Mutating a minibinder against the mouse NOD1 CARD domain

The target is the CARD domain of mouse nucleotide-binding oligomerization domain-containing protein 1.

Target sequence: GCHSHIKLLKINREHLVTNIRNTQCLVDNLLENGYFSAEDAEIVCACPTKPDKVRKILDLVQSKGEEVSEFFLYVLQQLEDAYVDLRLWLSEI

Starting binder: PSRREEIYRMAVRTIEANGIRVTEEDKALLRSDAVLDFLDDAEDPKQMMKLMIGLAGGNADRLREILRAIMAN

A model of the two together, with the target as the first chain:
Amino acid sequence: GCHSHIKLLKINREHLVTNIRNTQCLVDNLLENGYFSAEDAEIVCACPTKPDKVRKILDLVQSKGEEVSEFFLYVLQQLEDAYVDLRLWLSEI
Amino acid sequence: PSRREEIYRMAVRTIEANGIRVTEEDKALLRSDAVLDFLDDAEDPKQMMKLMIGLAGGNADRLREILRAIMAN
């Protein structure tokens, strides 16, 4: 329903924190699509470590609602080289 | 077939297409009201199933954990 993507992000939080390698690409996509403000990007940039940056991104994305959360998951889905354990196989009959 | 049966069959096919064996225990998880309602609530249930498989990294144990977490809520 209206929280399905938020729920997936919550279920997978620690897996994402461990495995996301490139936070700048995610922030750039969120900025380009109007989901992050410049202030949001500054808040993430100020985080001292990559795991803290990921946690902040997830918190911001979830707080902005289901549409932003869905977009975030689609961006992860499209980034083929950045995320060790997040990919889709399109082998369908 | 019913809408729920179509979603169930789609979920099994999508998982198998990604090289994951679906056991009888897994089929019980996929037939649960919680999992089928979760998938049916998505605008595109197939895309939601693909996102779940992607978040699991194609790993069967991780996918089962996600399915069980859906059922717990």

Every structure and outcome here reflects how a prediction model sees the interface; none is a laboratory measurement.

What happens when the binder has threonine in place of Met48, leucine in place of Lys50, and isoleucine in place of both Gly54 and Gly58? Met48 rests against target Ser4, His5 and Leu8; the others only graze the target. Predicted affinity is far lower. Thr48 hydrogen-bonds to target Tyr74, and the isoleucines reach target Gln77, Tyr83 and Leu90, but the binder shifts, possibly to accommodate the branched side chains.

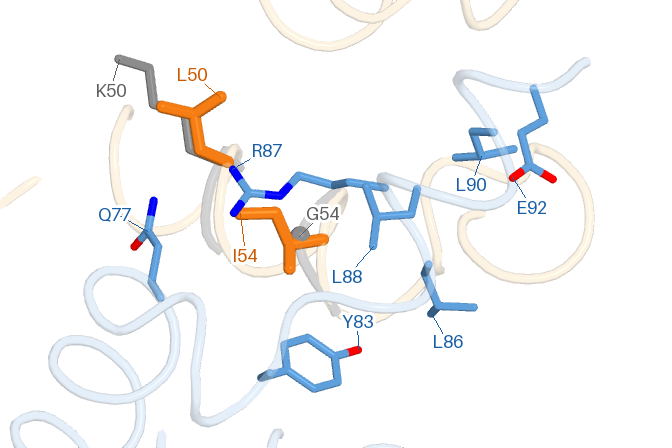
Isoleucine in place of Gly54 and leucine in place of Lys50 near target Gln77 and Tyr83, with old side chains gray, new ones orange and target residues blue. Only one of the repeated predictions is pictured each time, with dashes for its possible hydrogen bonds; the text goes by what most predictions agree on, which may be fewer bonds.

What about glutamine in place of Glu6, leucine in place of Phe38, glycine in place of Ala60 and methionine in place of Ala69? Of these, Phe38 covers target Ser4, Lys7 and Leu8, and Ala69 meets target Ile11. This mutant has lower predicted affinity. Met69 keeps its partner, but Leu38 misses target Leu8. That loss may contribute, as may a helix-loosening glycine.

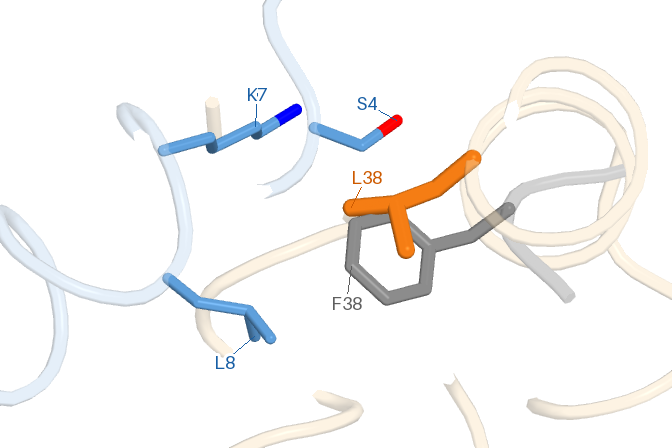
Leucine in place of Phe38, beside target Ser4, Lys7 and Leu8.

How does the binder fare with glutamate in place of Arg13, arginine in place of Lys27, phenylalanine in place of Leu51 and aspartate in place of Asn59? Only Leu51 has steady contacts, with target Leu73 and Gln77. Predicted affinity is higher, making this the current lead. Phe51 keeps both partners and adds target His5 and Tyr74. Its broader ring plausibly suits these aromatic neighbors, though no mutation is tested alone here.

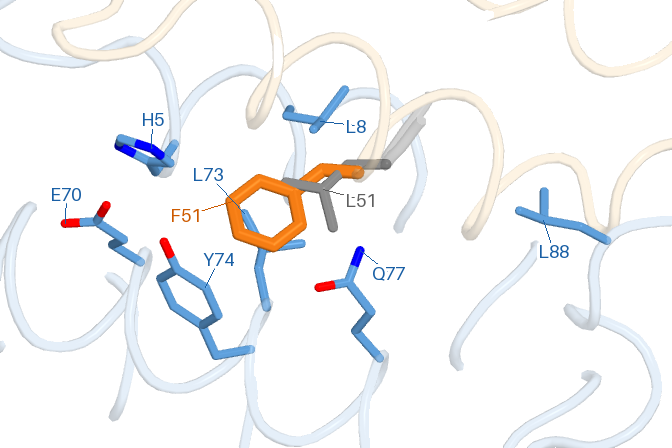
Phenylalanine in place of Leu51, among target His5, Leu73, Tyr74 and Gln77.

What follows from proline in place of Ala60, glutamine in place of Ala69 and valine in place of Met71? Only Ala69 steadily touches the target, at Ile11. With slightly higher predicted affinity, this mutant becomes the current lead. Gln69 keeps that contact, while binder Phe38 regains target Leu8 and adds a backbone hydrogen bond to target Ser4, suggesting an indirect benefit.

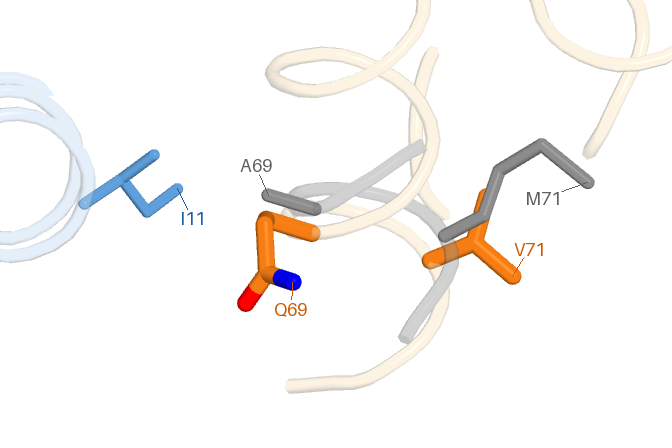
Glutamine in place of Ala69 and valine in place of Met71, with target Ile11.

What comes of serine in place of Phe38, histidine in place of Gln47, valine in place of Leu55 and threonine in place of Asn73? On the target, Phe38 covers Ser4, Lys7 and Leu8; Gln47 meets Tyr74 and Gln77; Leu55 lies against Leu8, Asn12 and Leu16; and Asn73 grazes Lys7. Predicted affinity is much lower. Thr73 hydrogen-bonds to target Lys7, but the binder moves, and neither Ser38 nor Val55 reaches target Leu8. Lost hydrophobic packing is a likely cause.

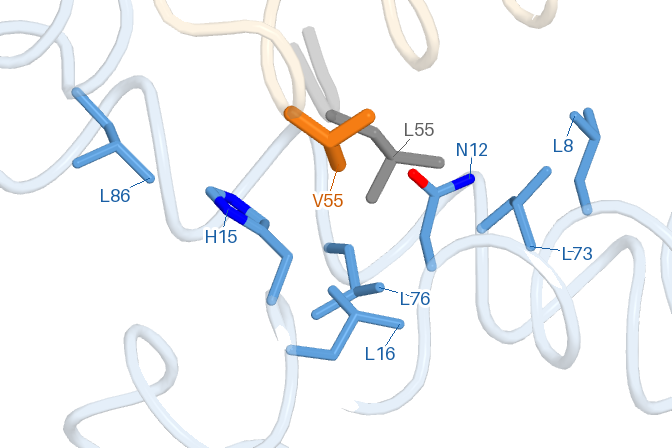
Valine in place of Leu55, near target Leu8, Asn12, His15 and Leu16.

How about glutamate in place of Phe51, methionine in place of Leu55 and valine in place of Ile70? Phe51 and Leu55 sit against the patch around target Leu73 and Leu8, while Ile70 brushes target Lys7 and Ile11. The result is far lower predicted affinity. In a shifted pose, Met55 loses target Leu8, and Glu51 hydrogen-bonds to target His5 but approaches target Glu70, which probably repels it.

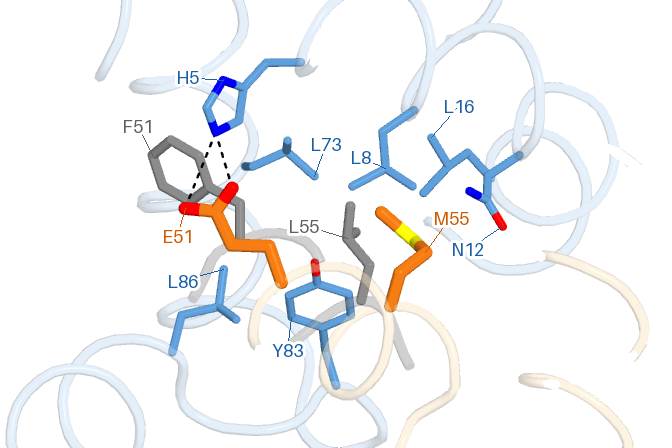
Methionine in place of Leu55 and glutamate in place of Phe51, near target His5, Asn12 and Leu16.

What if asparagine stands in place of both Ala17 and Phe38, tyrosine in place of Asn18 and phenylalanine in place of Gly54? Only Phe38 makes substantial contact, around target Lys7. Predicted affinity is about the same, and the current lead stays. Tyr18 hydrogen-bonds to target Glu92, and Phe54 meets target Leu76, Gln77, Tyr83 and Trp89, perhaps offsetting the packing that Asn38 loses.

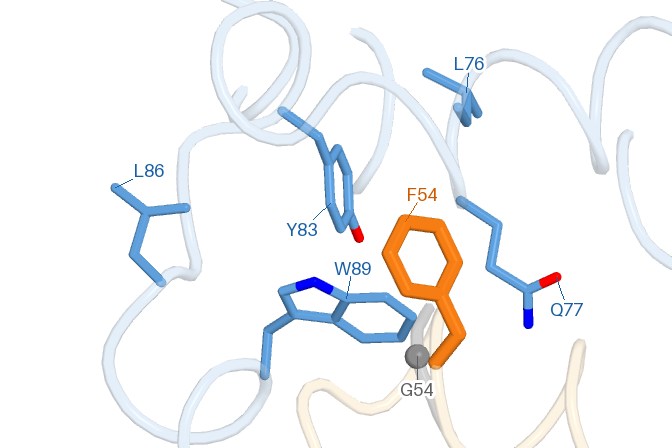
Phenylalanine in place of Gly54, among target Leu76, Gln77, Tyr83 and Trp89.

What does leucine in place of Met48 do alone? The methionine lies against target Ser4 and His5. Predicted affinity is slightly higher, and this becomes the current lead. Leu48 only skims those residues and target Leu8, so the contacts do not explain the gain.

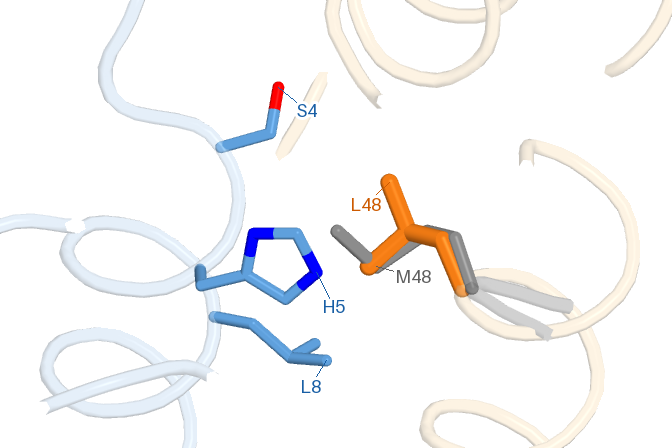
Leucine in place of Met48, beside target Ser4, His5 and Leu8.

What results from glutamate in place of Asp41, tyrosine in place of Phe51, phenylalanine in place of Leu55 and aspartate in place of Asn73? Asp41 grazes the target's N-terminus and Asn73 its Lys7, while Phe51 and Leu55 share target Leu73. Predicted affinity is lower, despite hydrogen bonds from Glu41 to that terminus and a salt bridge from Asp73 to target Lys7. Phe55 lacks leucine's backbone hydrogen bonds to target His15 and Tyr83, and binder Phe38 loses target Leu8, hinting at crowding.

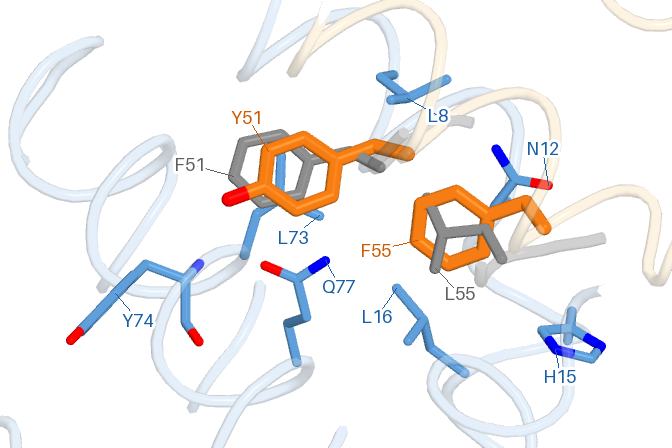
Phenylalanine in place of Leu55 and tyrosine in place of Phe51, near target Leu8, Leu73 and Tyr74.

What happens with tyrosine in place of Phe38, tryptophan in place of Ala42, and alanine in place of both Asp41 and Arg62? Phe38, Asp41 and Ala42 face the target's first residues; Arg62 hydrogen-bonds to target Asn12 and leans on target His15. Predicted affinity is far lower, with no reliable pose. Losing the arginine's contacts may matter, but the cause cannot be isolated.

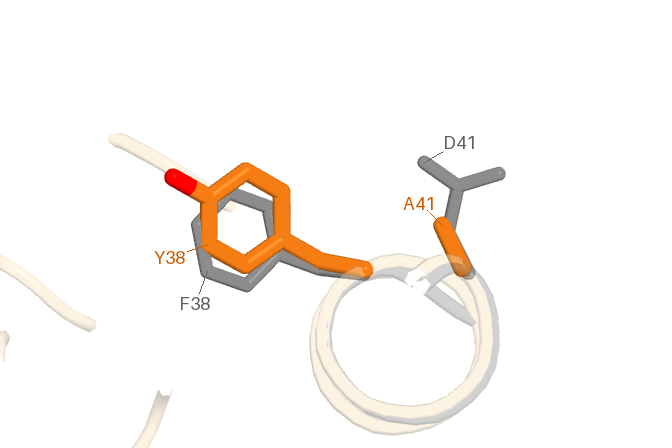
Tyrosine in place of Phe38 and alanine in place of Asp41, with the old binder overlaid on the new pose and no target residue near enough to draw.

And methionine in place of Asn18, threonine in place of Ala42 and leucine in place of Met52? The first two hardly reach the target, whereas Met52 presses on target Leu8. This mutant's predicted affinity is much lower, and its placement is uncertain. Disturbed packing at target Leu8 is one possibility.

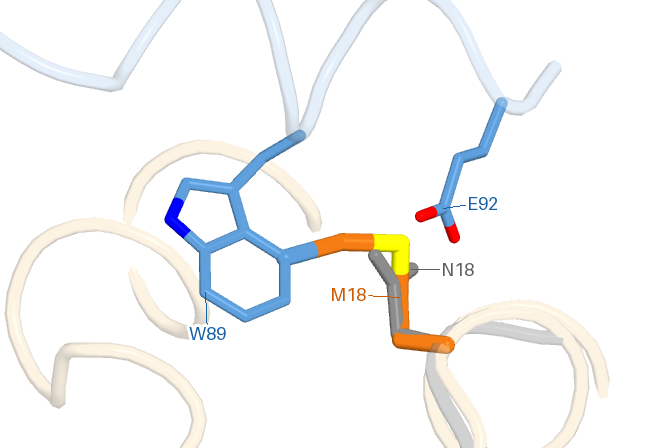
Methionine in place of Asn18 near target Trp89 and Glu92, with the old binder overlaid on the new pose.

What about glutamate in place of both Asp41 and Gln47, leucine in place of Phe51 and phenylalanine in place of Leu55? Asp41 skims the target's N-terminus, Gln47 hydrogen-bonds to target Gln77, and the other two flank target Leu73. Predicted affinity comes out far lower. Glu41 gains hydrogen bonds but nears target Glu66, Glu47 loses its bond, and Leu51 misses target His5 and Tyr74. A ring at binder position 55 apparently cannot compensate.

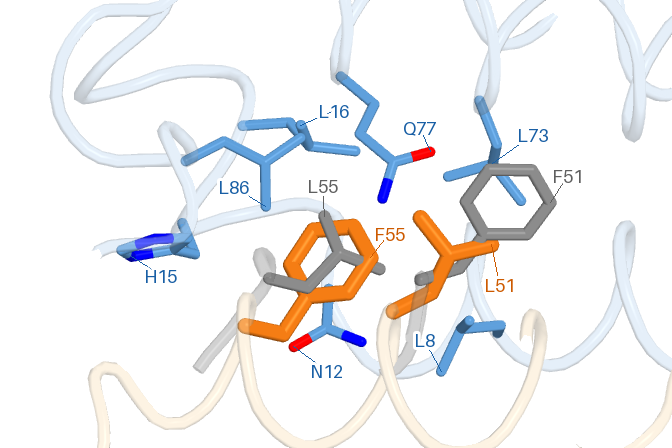
Phenylalanine in place of Leu55 and leucine in place of Phe51, near target Leu8, Leu73 and Gln77.

How does a mutant fare with histidine in place of Glu13, valine in place of Asp41, and phenylalanine in place of both Asn18 and Gly54? None of the originals more than brushes the target. Predicted affinity is essentially unchanged, so the current lead remains. The new rings find hydrophobic partners, including target Trp89 and Tyr83, but binder Gln47 loses its hydrogen bond, possibly cancelling any gain.

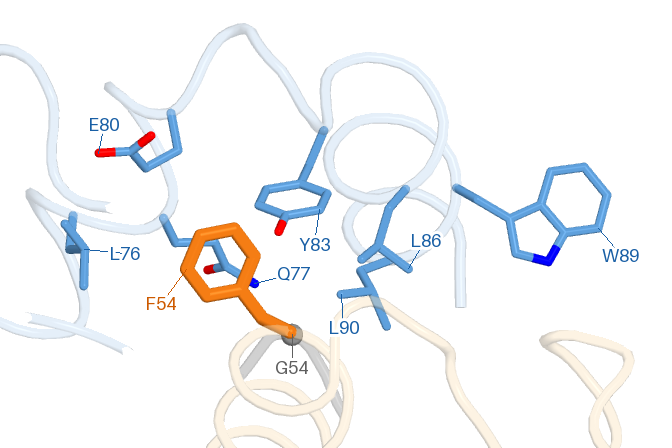
Phenylalanine in place of Gly54, beside target Leu76, Gln77, Glu80 and Tyr83.

What follows from isoleucine in place of Asp41, tryptophan in place of Phe51, glutamine in place of Arg62 and histidine in place of Ile70? Phe51 sits by target His5 and Tyr74, Arg62 holds target Asn12 and His15, and the others touch lightly. Far lower predicted affinity results, without a dependable pose. Tryptophan may be too large or glutamine too short, but no contacts confirm either.

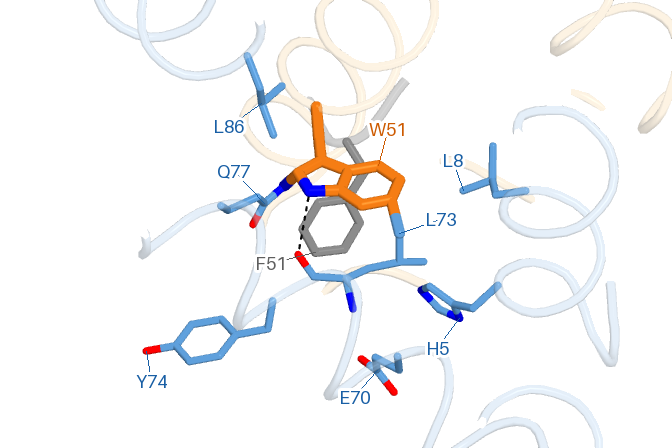
Tryptophan in place of Phe51, with target His5, Leu73, Tyr74 and Gln77.

What comes of serine in place of Phe38, asparagine in place of Asp41 and tyrosine in place of Asn73? Phe38 covers target Ser4, Lys7 and Leu8; the others make glancing contacts nearby. Predicted affinity is little changed, and the current lead stands. Ser38 hydrogen-bonds to target Lys7 and Asn41 to target Gly1, while Tyr73 lies on target Lys7 and Ile11. Together they may make up for the missing ring.

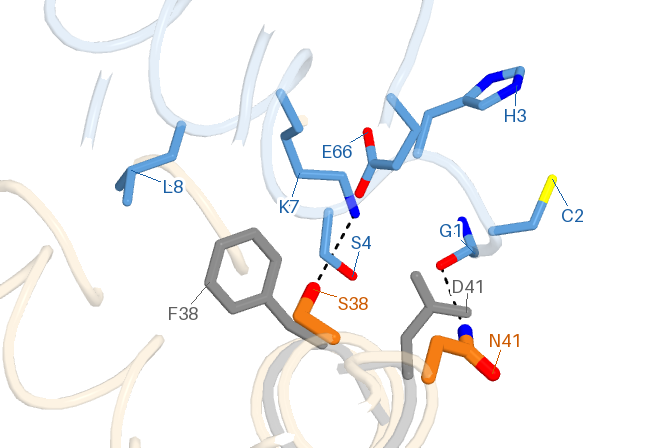
Serine in place of Phe38 and asparagine in place of Asp41, near target Gly1, Ser4 and Lys7.

What if the binder has tyrosine in place of Glu13, aspartate in place of Phe38, phenylalanine in place of Gly57 and arginine in place of Gly58? Only Phe38 has firm contacts, including target Leu8. Predicted affinity is much lower, and the binder cannot be placed reliably. A charge near that leucine, or the loss of flexible loop glycines, could be responsible.

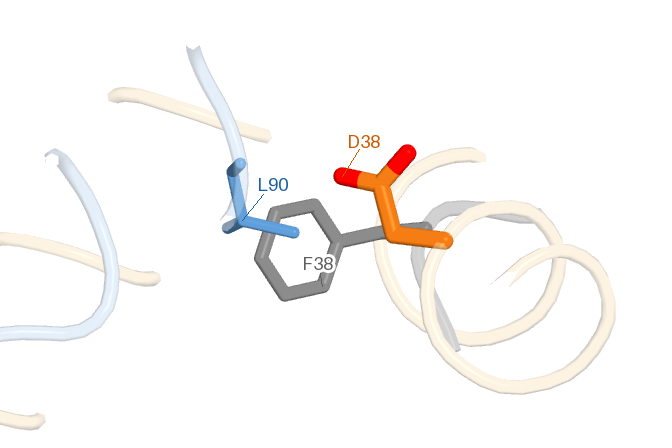
Aspartate in place of Phe38, with target Leu90 and the old binder overlaid on the new pose.

How about glutamine in place of both Asn18 and Asn73, with glutamate in place of Asp41? Asn18 grazes target Ile93, Asn73 target Lys7, and Asp41 the target's N-terminus. Predicted affinity stays about level, and the mutations are not kept. Glu41 hydrogen-bonds to target Ser4 and binder Lys50 pairs with target Glu92, but contacts lost by binder Phe38 and Gln47 may balance these.

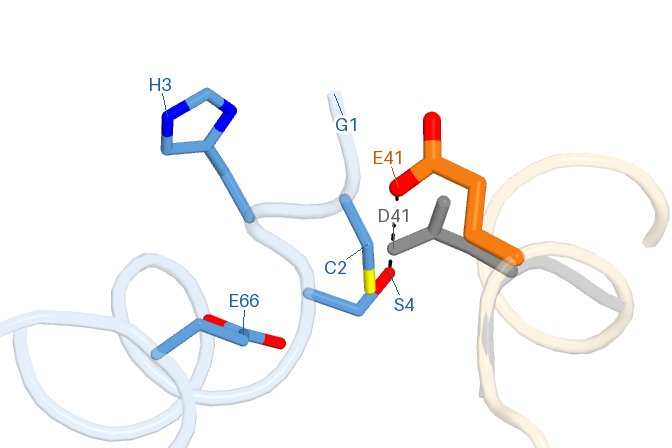
Glutamate in place of Asp41, beside target Cys2 and Ser4.

The best design overall is the Leu48 mutant, which also carries Glu13, Arg27, Phe51, Asp59, Pro60, Gln69 and Val71. Its predicted affinity is far higher than the starting binder's.

Final sequence: PSRREEIYRMAVETIEANGIRVTEEDRALLRSDAVLDFLDDAEDPKQLMKFMIGLAGGDPDRLREILRQIVAN

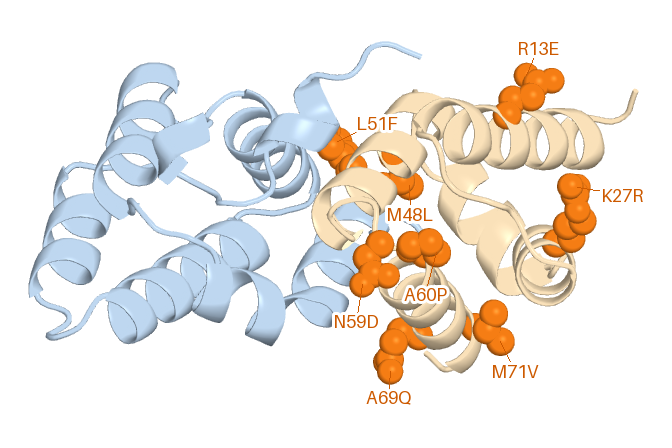
The final complex, with the target pale blue, the binder pale orange and side chains that differ from the start as orange spheres.

The predictions favor a hydrophobic center on the binder: phenylalanine at 51 against target His5, Leu73, Tyr74 and Gln77, leucine at 55 against target Leu8, Asn12, Leu16 and Leu73, and methionine at 52 on target Leu8. Leucine is slightly preferred to methionine at 48, the only mutation tested alone. Around this center, binder Arg62 and Gln47 hydrogen-bond to target Asn12 and Gln77, respectively, while Ile66 meets target Asn12 and Gln69 target Ile11. Binder Phe38 covers target Ser4, Lys7 and Leu8, though small, uncharged polar residues are tolerated there in some combinations.

Mutants that replace binder Phe51, Met52, Leu55, Gly58 or Arg62 all have lower predicted affinity, although other mutations always accompany them. Acidic side chains near target Glu70 also look best avoided. Extra contacts at binder positions 18, 41, 54 and 73 bring no net predicted gain in the combinations tried.